Sequence changes in a nanobody modelled against a transposase N-terminal domain

The target was the N-terminal domain-containing protein of an IS111A/IS1328/IS1533 transposase from a termite gut metagenome, and the binder was a nanobody of 120 residues. Both chains are numbered sequentially as shown, not by an antibody scheme.

Target sequence: MKKIIMGMDVSKQSVDVCVIFGDDILLEKQISNTISCIESFLQSFLKKHSFSVSDVLVCAEYTGKYTYPLCPSCRKVGVDLWLEPLRY

Starting binder sequence: EVQLVESGGGLVQPGGSLRLSCTTSTSIRSLNALGWYRQAPGKQRELVASILGKKGQFYADSMKGRFTISRDNARNTVFLEMNNLTTEDTAVYYCNAIRYTESDDDDSYWGQGTQVTVSS

Folding the sequences together gives this model.
Amino acid sequence: MKKIIMGMDVSKQSVDVCVIFGDDILLEKQISNTISCIESFLQSFLKKHSFSVSDVLVCAEYTGKYTYPLCPSCRKVGVDLWLEPLRY
Amino acid sequence: EVQLVESGGGLVQPGGSLRLSCTTSTSIRSLNALGWYRQAPGKQRELVASILGKKGQFYADSMKGRFTISRDNARNTVFLEMNNLTTEDTAVYYCNAIRYTESDDDDSYWGQGTQVTVSS
Repeated sequence: MKKIIMGMDVSKQSVDVCVIFGDDILLEKQISNTISCIESFLQSFLKKHSFSVSDVLVCAEYTGKYTYPLCPSCRKVGVDLWLEPLRY
Repeated sequence: EVQLVESGGGLVQPGGSLRLSCTTSTSIRSLNALGWYRQAPGKQRELVASILGKKGQFYADSMKGRFTISRDNARNTVFLEMNNLTTEDTAVYYCNAIRYTESDDDDSYWGQGTQVTVSS
């Protein structure tokens, strides 16, 4: 069971992040939609809270090209990523 | 800018109990996370327990249900109840607080630590 759920709402230039632990919102933050910014956010969050990569699931809707930085960032850090297919 | 002061450490026999307290200089309701870490001689600092958000509790697996974190919002105090202590629990215990900001780096604050020694 993943302890931390990170919802990411991906736009052309930014990602709105909502981090949830149980029923609590831990933080809400906007970051740039780049590999480096997403990677830095994930690594800093894990370090600050002493979580392992296995504690975190990142969730986002697949939105085509705007989601391209998310997958390499999650893979490089080692966190699981769930991309929900976009419905018509 | 958040000051944290720990107390309650000391010498205790194996099997004993201690309660650590950490008083904050700001309202703990404004903090995103509160936690206890420990560092034994020659080892890296490790998480013991955290309160995440309003009520979420997270414990390191090694604590085996012996430790309980809690807080008193009115007194701006976070507690660590430690039971059934062993010599392996000997360490300096640190209080930690995290406040997320819009700036490029969120703030993490640490107390000076309180020594817990478990010895017969």

The modelled site on the target combined a strand running from Asp24 to Gln30, the nearby Asp16 and Phe21, a helix carrying Phe45, Lys48 and His49, and a loop with Ser50 and Phe51. It therefore offered greasy patches, exposed strand backbone and several lysines. The structures and the binding outcomes below were all computed, and no experiment stands behind them. Each variant was compared with the parent, meaning the best design up to that point.

The first variant carried the substitutions asparagine 32 to phenylalanine and leucine 52 to valine. According to the prediction, they made the binder far worse at holding the target, and the parent was kept. In the parent, the binder's Asn32 side chain hydrogen-bonded to the backbone of the target's Leu26, while Leu52 lay against the target's Phe21, Leu26 and Phe51. The variant could not be placed reliably, so its contacts cannot be compared. Phenylalanine has no polar group to replace asparagine's hydrogen bond, which may be part of the reason.

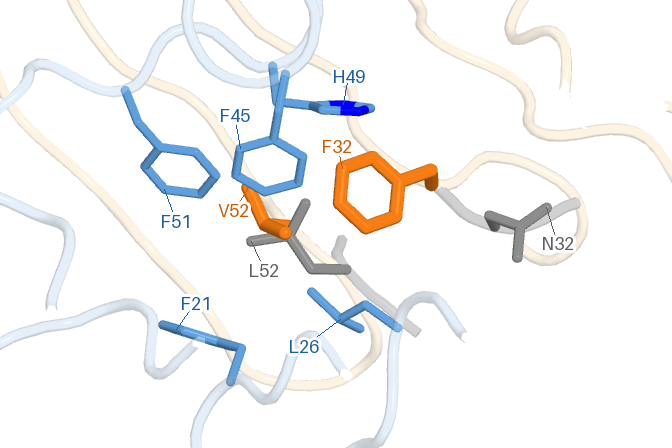
Asparagine 32 to phenylalanine and leucine 52 to valine, with the old side chains gray, the new ones orange and the target's residues, including Phe21, Leu26 and Phe51, blue. The close-ups each come from a single predicted structure, whose polar contacts are dashed; the text counts only contacts that most of the models share.

Next, phenylalanine 58 was changed to asparagine and serine 103 to arginine. Binding was evaluated computationally for this pair, which helped, and the variant became the parent. The binder's Phe58 had rested on the target's Lys3, Phe21 and Phe51. Asn58 kept the two phenylalanines and hydrogen-bonded to Lys3, so a polar side chain may suit this mixed surface better. Residue 103 made only marginal contact with the target's Lys29 before and after, although its own share in the gain was not isolated.

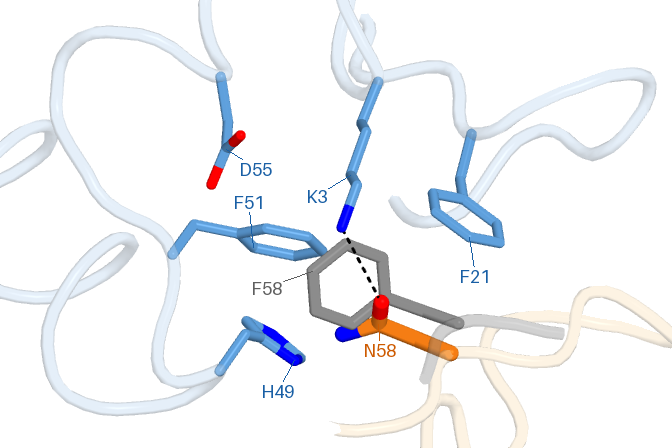
Phenylalanine 58 to asparagine, near the target's Lys3, Phe21 and Phe51.

The next variant combined glycine 56 to alanine with asparagine 58 to aspartate. Its predicted binding was worse than that of the parent, which was retained. Gly56 lost its backbone hydrogen bond to the target's Asp24, and Asp58 held none of the contacts Asn58 had made. The binder's Asn32, Tyr37 and Leu47 also lost contacts, while Lys55, Gln57 and Tyr100 gained some packing. Aspartate is close to asparagine in size but charged, which may sit poorly beside the target's Phe21 and Phe51.

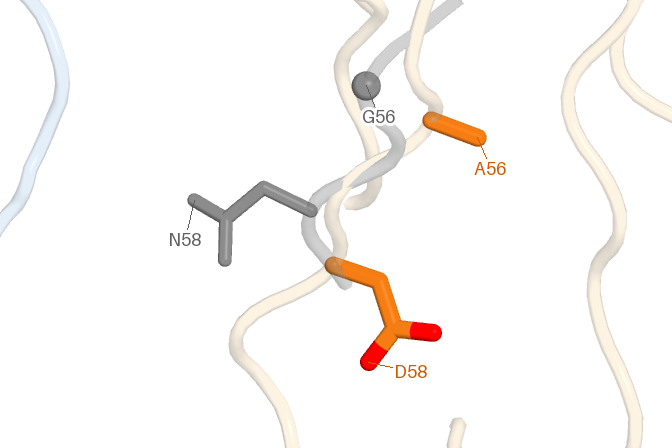
Asparagine 58 to aspartate and glycine 56 to alanine, with the old binder laid onto the new pose and no target residue close enough to be drawn.

Glycine 53 to alanine was then paired with tyrosine 100 to aspartate. The change seemed, by prediction, to hurt badly, and the parent stayed in place. The binder's Tyr100 had packed against the target's Leu27, Lys48 and His49 and hydrogen-bonded to His49, whereas Gly53 only grazed the strand. No dependable pose was obtained for the variant. Aspartate has no ring to cover the leucine and histidine, a likely handicap even with a lysine nearby.

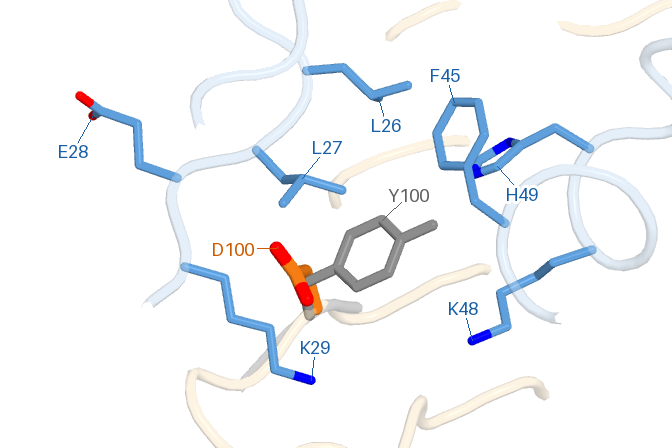
Tyrosine 100 to aspartate, with the variant laid onto the earlier design's pose, near the target's Leu27, Lys48 and His49.

Tyrosine 100 to phenylalanine was tried together with aspartate 105 to serine. The predicted binding verdict was strongly unfavorable, and the parent was unchanged. Phenylalanine keeps the ring but lacks the hydroxyl, so it cannot replace the hydrogen bond to the target's His49; that may have contributed. The binder's Asp105 had made no steady contact with the target. The variant's placement was too uncertain to show which substitution mattered more.

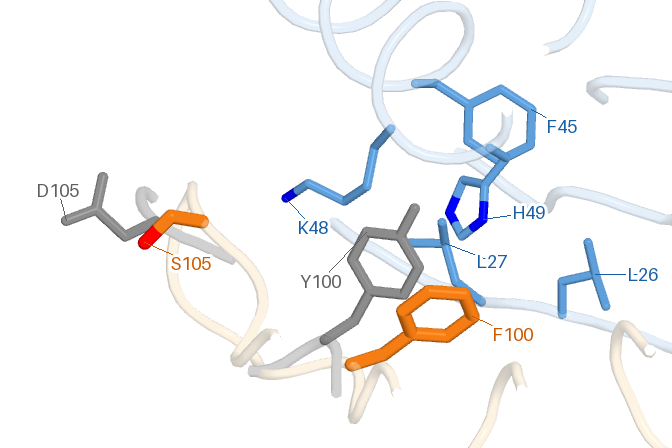
Tyrosine 100 to phenylalanine and aspartate 105 to serine, near the target's Leu27, Lys48 and His49.

The same tyrosine 100 to phenylalanine substitution was next joined by aspartate 106 to isoleucine. According to the prediction, the pair made the binder far worse at holding the target, and it was not carried forward. In the parent, the binder's Asp106 formed a salt bridge with the target's Lys48. Isoleucine has no charge with which to answer a lysine, so this variant probably gave up a polar contact at each position. Again, no trustworthy pose was available to check this.

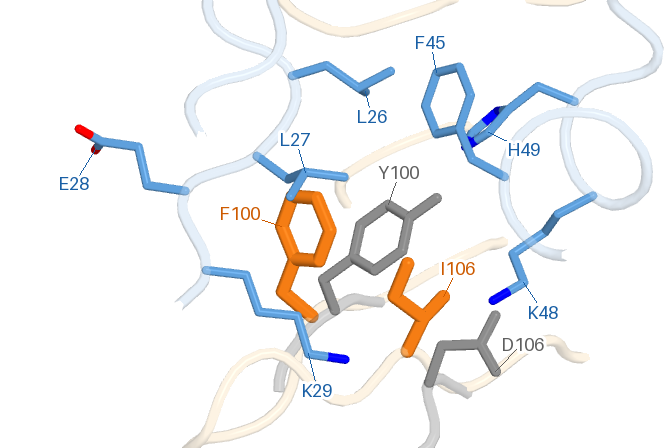
Tyrosine 100 to phenylalanine and aspartate 106 to isoleucine, with the variant laid onto the earlier design's pose, near the target's Lys48 and His49.

Leucine 52 to tryptophan was then combined with tyrosine 100 to phenylalanine. Binding was evaluated by computation for this variant, and the pair hurt it severely; the parent remained. This time the contacts were visible. Trp52 packed on the target's Phe21, Leu26, His49 and Phe51, and Phe100 on Leu26, Leu27 and His49, but the hydrogen bond from residue 100 was gone. Backbone bonds to Asp24 moved from the binder's Lys55 and Gly56 to Lys54. The bulk of tryptophan may have forced this rearrangement, and added packing did not rescue the prediction.

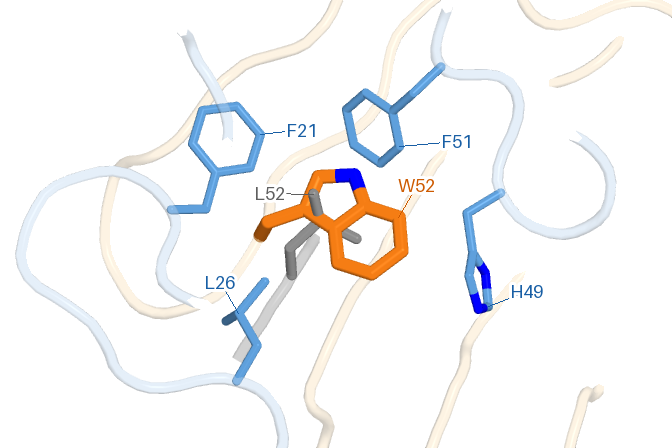
Leucine 52 to tryptophan, near the target's Phe21, Leu26, His49 and Phe51.

Another variant carried tyrosine 100 to histidine and aspartate 106 to glutamate. Its predicted binding was worse than that of the parent, which was kept. His100 preserved the hydrogen bond to the target's His49 but packed only on Leu27, no longer on Lys48 or His49. Glu106 kept the negative charge, yet merely brushed the target's Ser44 and Lys48 instead of forming the salt bridge. A smaller ring at 100 and a longer acid at 106 may both fit less well.

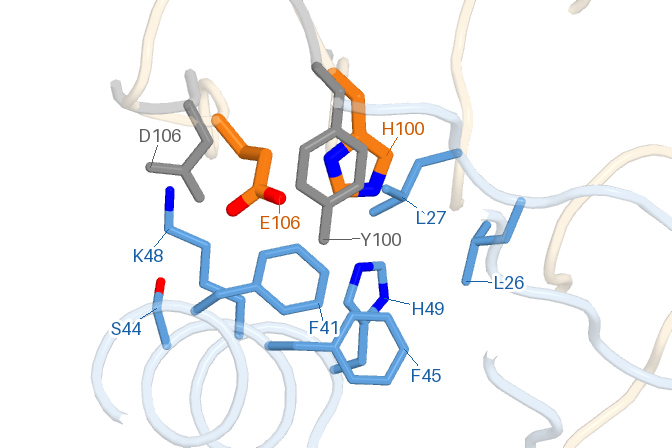
Tyrosine 100 to histidine and aspartate 106 to glutamate, near the target's Leu27, Ser44, Lys48 and His49.

Arginine 103 to glycine and aspartate 104 to threonine came next. The change seemed, by prediction, to do almost nothing, and the parent was retained. Both original side chains had touched the target's Lys29 only lightly, so there was probably little to lose. Gly103 and the binder's Thr101 gained backbone hydrogen bonds to Lys29, and Asp106 paired with Lys29. Against that, hydrogen bonds from the binder's Asn32, Tyr37 and Lys55 disappeared.

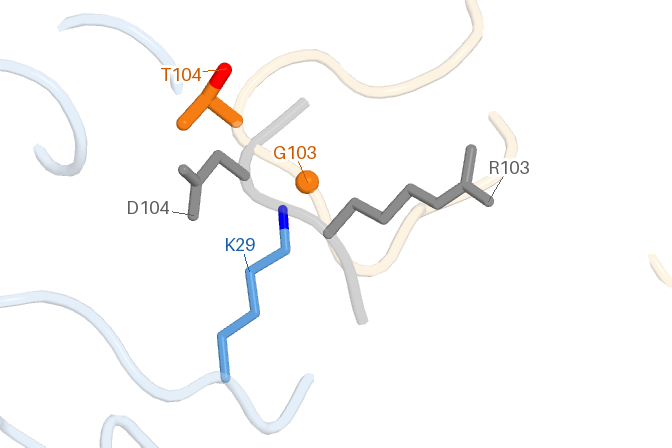
Arginine 103 to glycine and aspartate 104 to threonine, near the target's Lys29.

Alanine 33 to serine was tested with glycine 56 to tryptophan. The predicted binding verdict was heavily unfavorable, and the parent did not change. Residue 33 made slight contact with the target's His49 either way. Trp56 packed on the target's Phe21, Gly22 and Asp24 and hydrogen-bonded to the backbone of Phe21, but the backbone bond from Gly56 to Asp24 and the one from Asn58 to Lys3 were lost. So large a side chain may not fit where glycine had been, though the contacts alone do not explain the size of the drop.

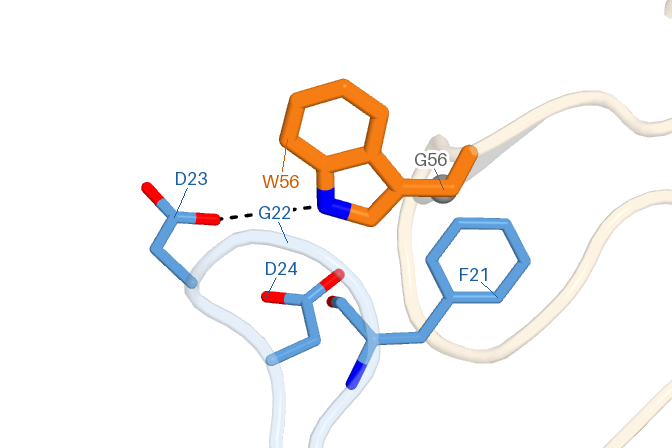
Glycine 56 to tryptophan, near the target's Phe21, Gly22 and Asp24.

The following variant paired threonine 101 to glycine with serine 108 to aspartate. According to the prediction, these substitutions made the binder better at holding the target, and the variant became the parent. Gly101 made a backbone hydrogen bond to the target's Lys29, which Thr101 had only grazed. Asp108 formed a salt bridge with the target's Lys48, where Ser108 had made no steady contact; opposite charges plausibly account for that new link. The binder's Asn96 also hydrogen-bonded to Lys48, and Asn58 switched from Lys3 to the backbone of His49. The two substitutions' contributions remain unseparated.

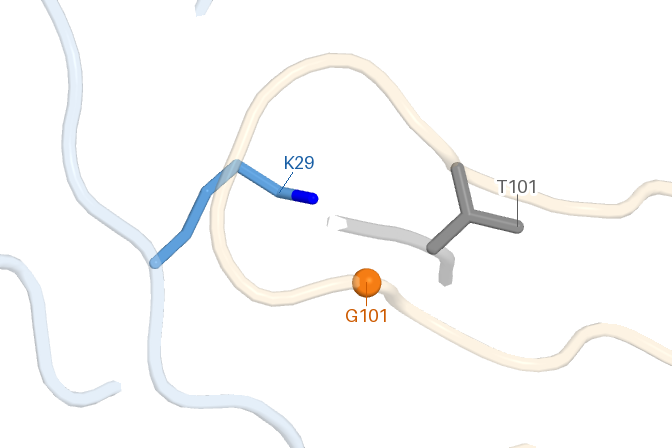
Threonine 101 to glycine, near the target's Lys29.

Tyrosine 100 to phenylalanine was then combined with aspartate 108 to methionine. Binding was evaluated computationally for the pair, which hurt it greatly, and the parent was kept. Phe100 packed on the target's Leu26, Leu27 and His49 without the hydrogen bond to His49. Met108 lay against Lys48 but, being uncharged, could not maintain the salt bridge, a plausible part of the loss. Hydrogen bonds from the binder's Asn32 and Gly56 vanished too, while Tyr37 exchanged the backbone of Lys48 for Ser50.

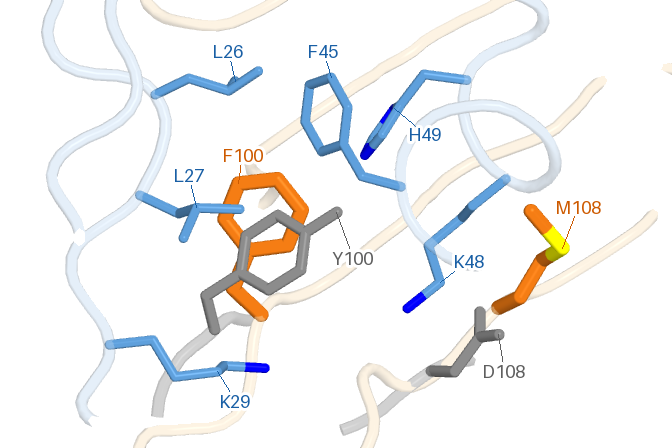
Tyrosine 100 to phenylalanine and aspartate 108 to methionine, near the target's Leu26, Leu27, Lys48 and His49.

Two glycines were replaced next: glycine 53 to proline and glycine 101 to glutamine. Predicted binding was far worse than that of the parent, which stayed in place. In the parent, Gly53 sat lightly against the target's Asp24, Ile25 and Leu26, and Gly101 made its backbone hydrogen bond to Lys29. The model gave no reliable position for the variant. Proline is rigid and glutamine much larger than glycine, so either could have disturbed its loop.

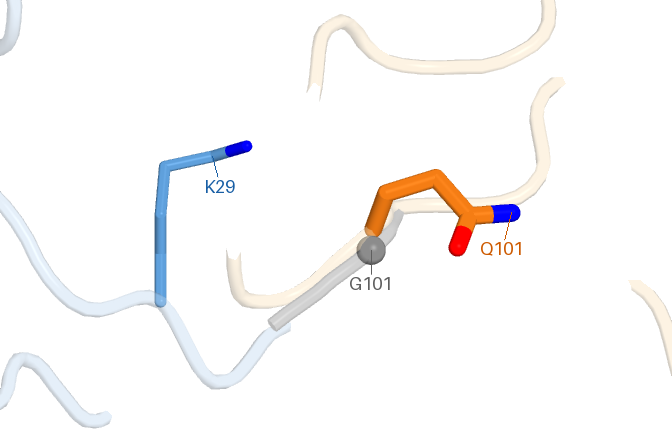
Glycine 101 to glutamine, near the target's Lys29.

Tyrosine 100 to tryptophan was paired with glycine 101 to proline. The change seemed, by prediction, to hurt very much, and the parent was unchanged. Trp100 still packed on the target's Leu26 and Leu27, and on His49 as well, but the hydrogen bond to His49 was missing. Pro101 kept the backbone bond to Lys29. The binder's Asn32 lost its bond to the backbone of Leu26. A larger ring evidently did not make up for tyrosine's hydroxyl here, although proline's rigidity may also have cost something.

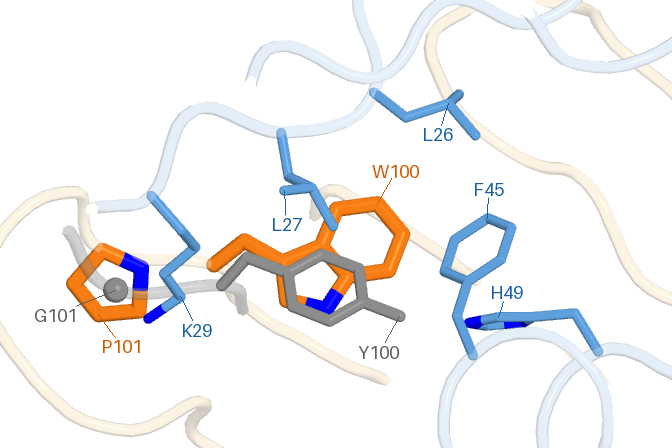
Tyrosine 100 to tryptophan and glycine 101 to proline, near the target's Leu26, Leu27, Lys29 and His49.

Isoleucine 98 to leucine and glutamate 102 to tyrosine were introduced together. The predicted binding verdict was favorable, and this variant became the parent. Residue 98 packed on the target's Lys48 before and after. Glu102 had offered only a backbone-to-backbone hydrogen bond with the target's Gln30. Tyr102 kept that bond, packed along Glu28, Lys29 and Gln30, and hydrogen-bonded to Asp16. Tyrosine's ring and hydroxyl probably account for these added contacts, though the leucine's share was not tested alone.

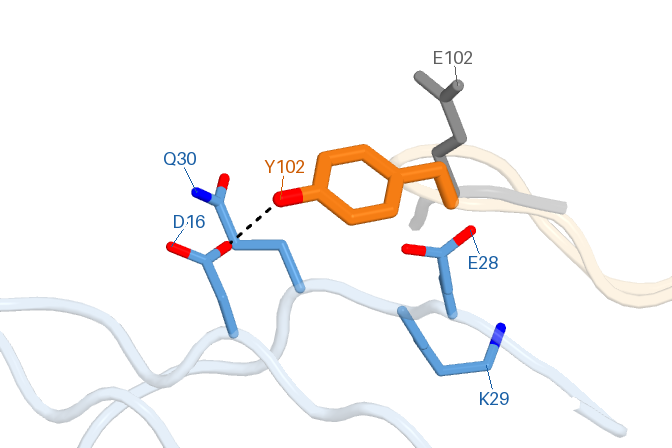
Glutamate 102 to tyrosine, near the target's Asp16, Glu28, Lys29 and Gln30.

Glycine 56 to valine was then tried with aspartate 108 to asparagine. According to the prediction, the pair made the binder worse at holding the target, and the parent was retained. Val56 packed on the target's Phe21, but backbone hydrogen bonds from the binder's Lys54 and Lys55 to Asp24 were lost. Asn108 merely skimmed Lys48. It is nearly the size of aspartate but uncharged, which would explain the missing salt bridge.

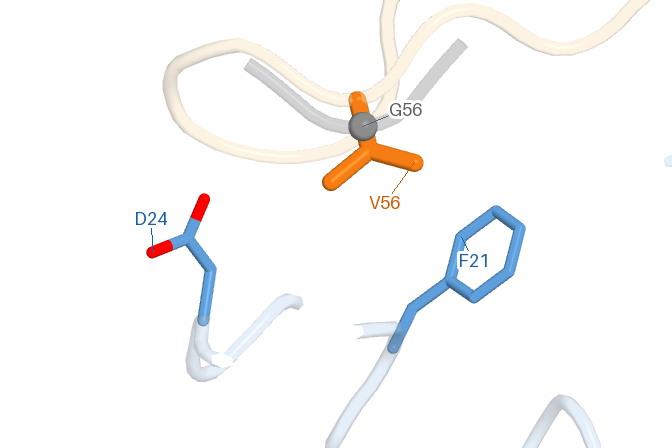
Glycine 56 to valine, near the target's Phe21 and Asp24.

The next pair was asparagine 32 to valine and tyrosine 102 to serine. Binding was evaluated by computation for this variant, and the substitutions hurt it; the parent was kept. Val32 packed on the target's Leu26 but gave up the hydrogen bond to its backbone. Ser102 retained only the backbone pairing with Gln30, losing the reach to Asp16 and the packing along the strand. Serine is probably too small to cover that surface.

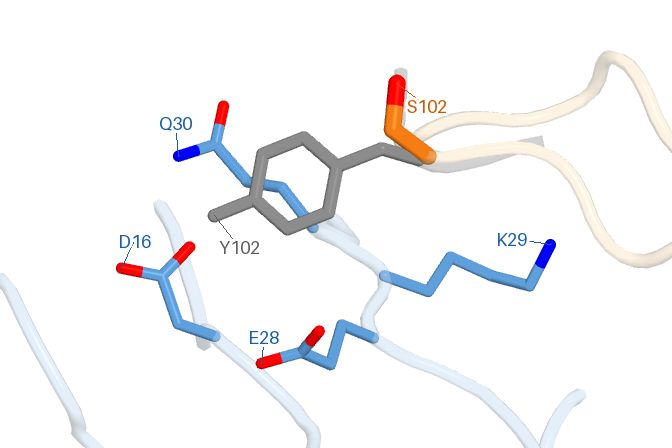
Tyrosine 102 to serine, near the target's Asp16, Glu28, Lys29 and Gln30.

Asparagine 58 to threonine was combined with tyrosine 100 to threonine. Predicted binding was far worse than that of the parent, which remained. Thr58 still packed on the target's Phe51 but lost the hydrogen bond to the backbone of His49. Thr100 touched Leu27 and hydrogen-bonded to the backbone of Glu28, leaving Leu26 and His49. Without an aromatic ring, residue 100 probably covered too little. The binder's Asn32 also shifted its bond from the backbone of Leu26 to that of Ile25.

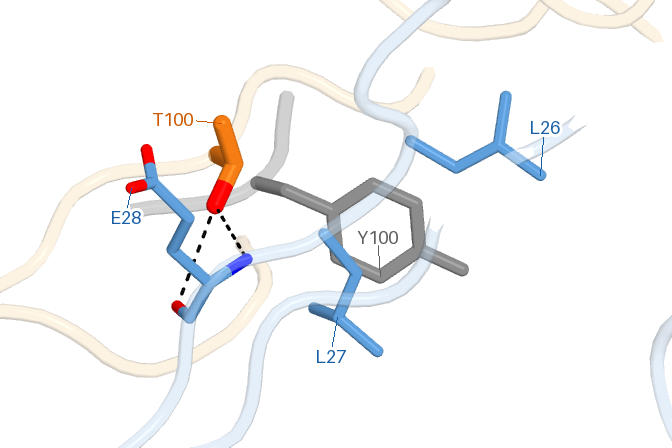
Tyrosine 100 to threonine, with the old binder laid onto the new pose, near the target's Leu26, Leu27 and Glu28.

Lysine 55 to asparagine was tested with aspartate 104 to glycine. The change seemed, by prediction, to make no real difference, and the parent was not replaced. Asn55 kept the backbone hydrogen bond to the target's Asp24, a contact that need not depend on the side chain. Gly104 gained a backbone hydrogen bond to Lys29, while the binder's Tyr100 no longer packed on Leu26.

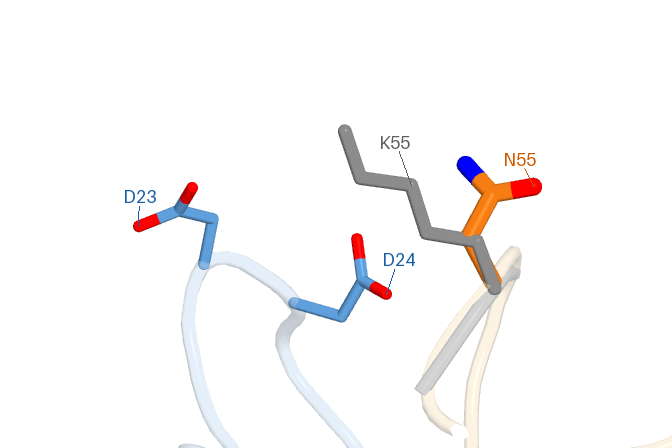
Lysine 55 to asparagine, near the target's Asp23 and Asp24.

The best design overall was therefore the variant that introduced Leu98 and Tyr102, which also carried Asn58, Arg103, Gly101 and Asp108 from earlier steps. Its predicted binding was far better than that of the starting design.

Best binder sequence: EVQLVESGGGLVQPGGSLRLSCTTSTSIRSLNALGWYRQAPGKQRELVASILGKKGQNYADSMKGRFTISRDNARNTVFLEMNNLTTEDTAVYYCNALRYGYRDDDDDYWGQGTQVTVSS

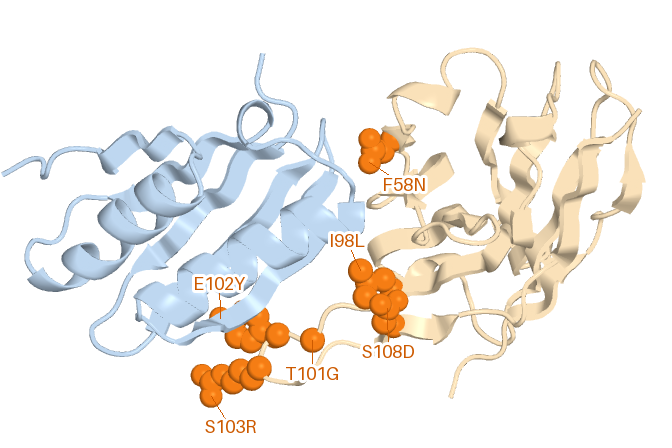
The whole final complex, with the target pale blue, the binder pale orange and the side chains that differ from the start shown as orange spheres.

Every variant changed two residues at once, so the lessons for single positions remain tentative. At position 100 the predictions favored tyrosine, whose ring covers the target's Leu26 and Leu27 and whose hydroxyl suits His49; aspartate, phenylalanine, histidine, tryptophan and threonine all appeared in weaker variants. Position 102 also favored tyrosine, over glutamate and serine, along the strand from Glu28 to Gln30. The target's lysines called for acids: aspartate at 108 and 106, with glutamate a poorer substitute at 106. Small polar asparagine was favored at 32 and 58, and leucine at 52, where both valine and tryptophan accompanied large losses. Glycine looked preferable at 53, 56 and 101, where backbone contacts or tight space seem to matter. Positions 55, 103 and 104 appeared more tolerant. What the predictions advise against is trading a hydrogen bond or salt bridge for greasy bulk, even when the new side chain still touches the target.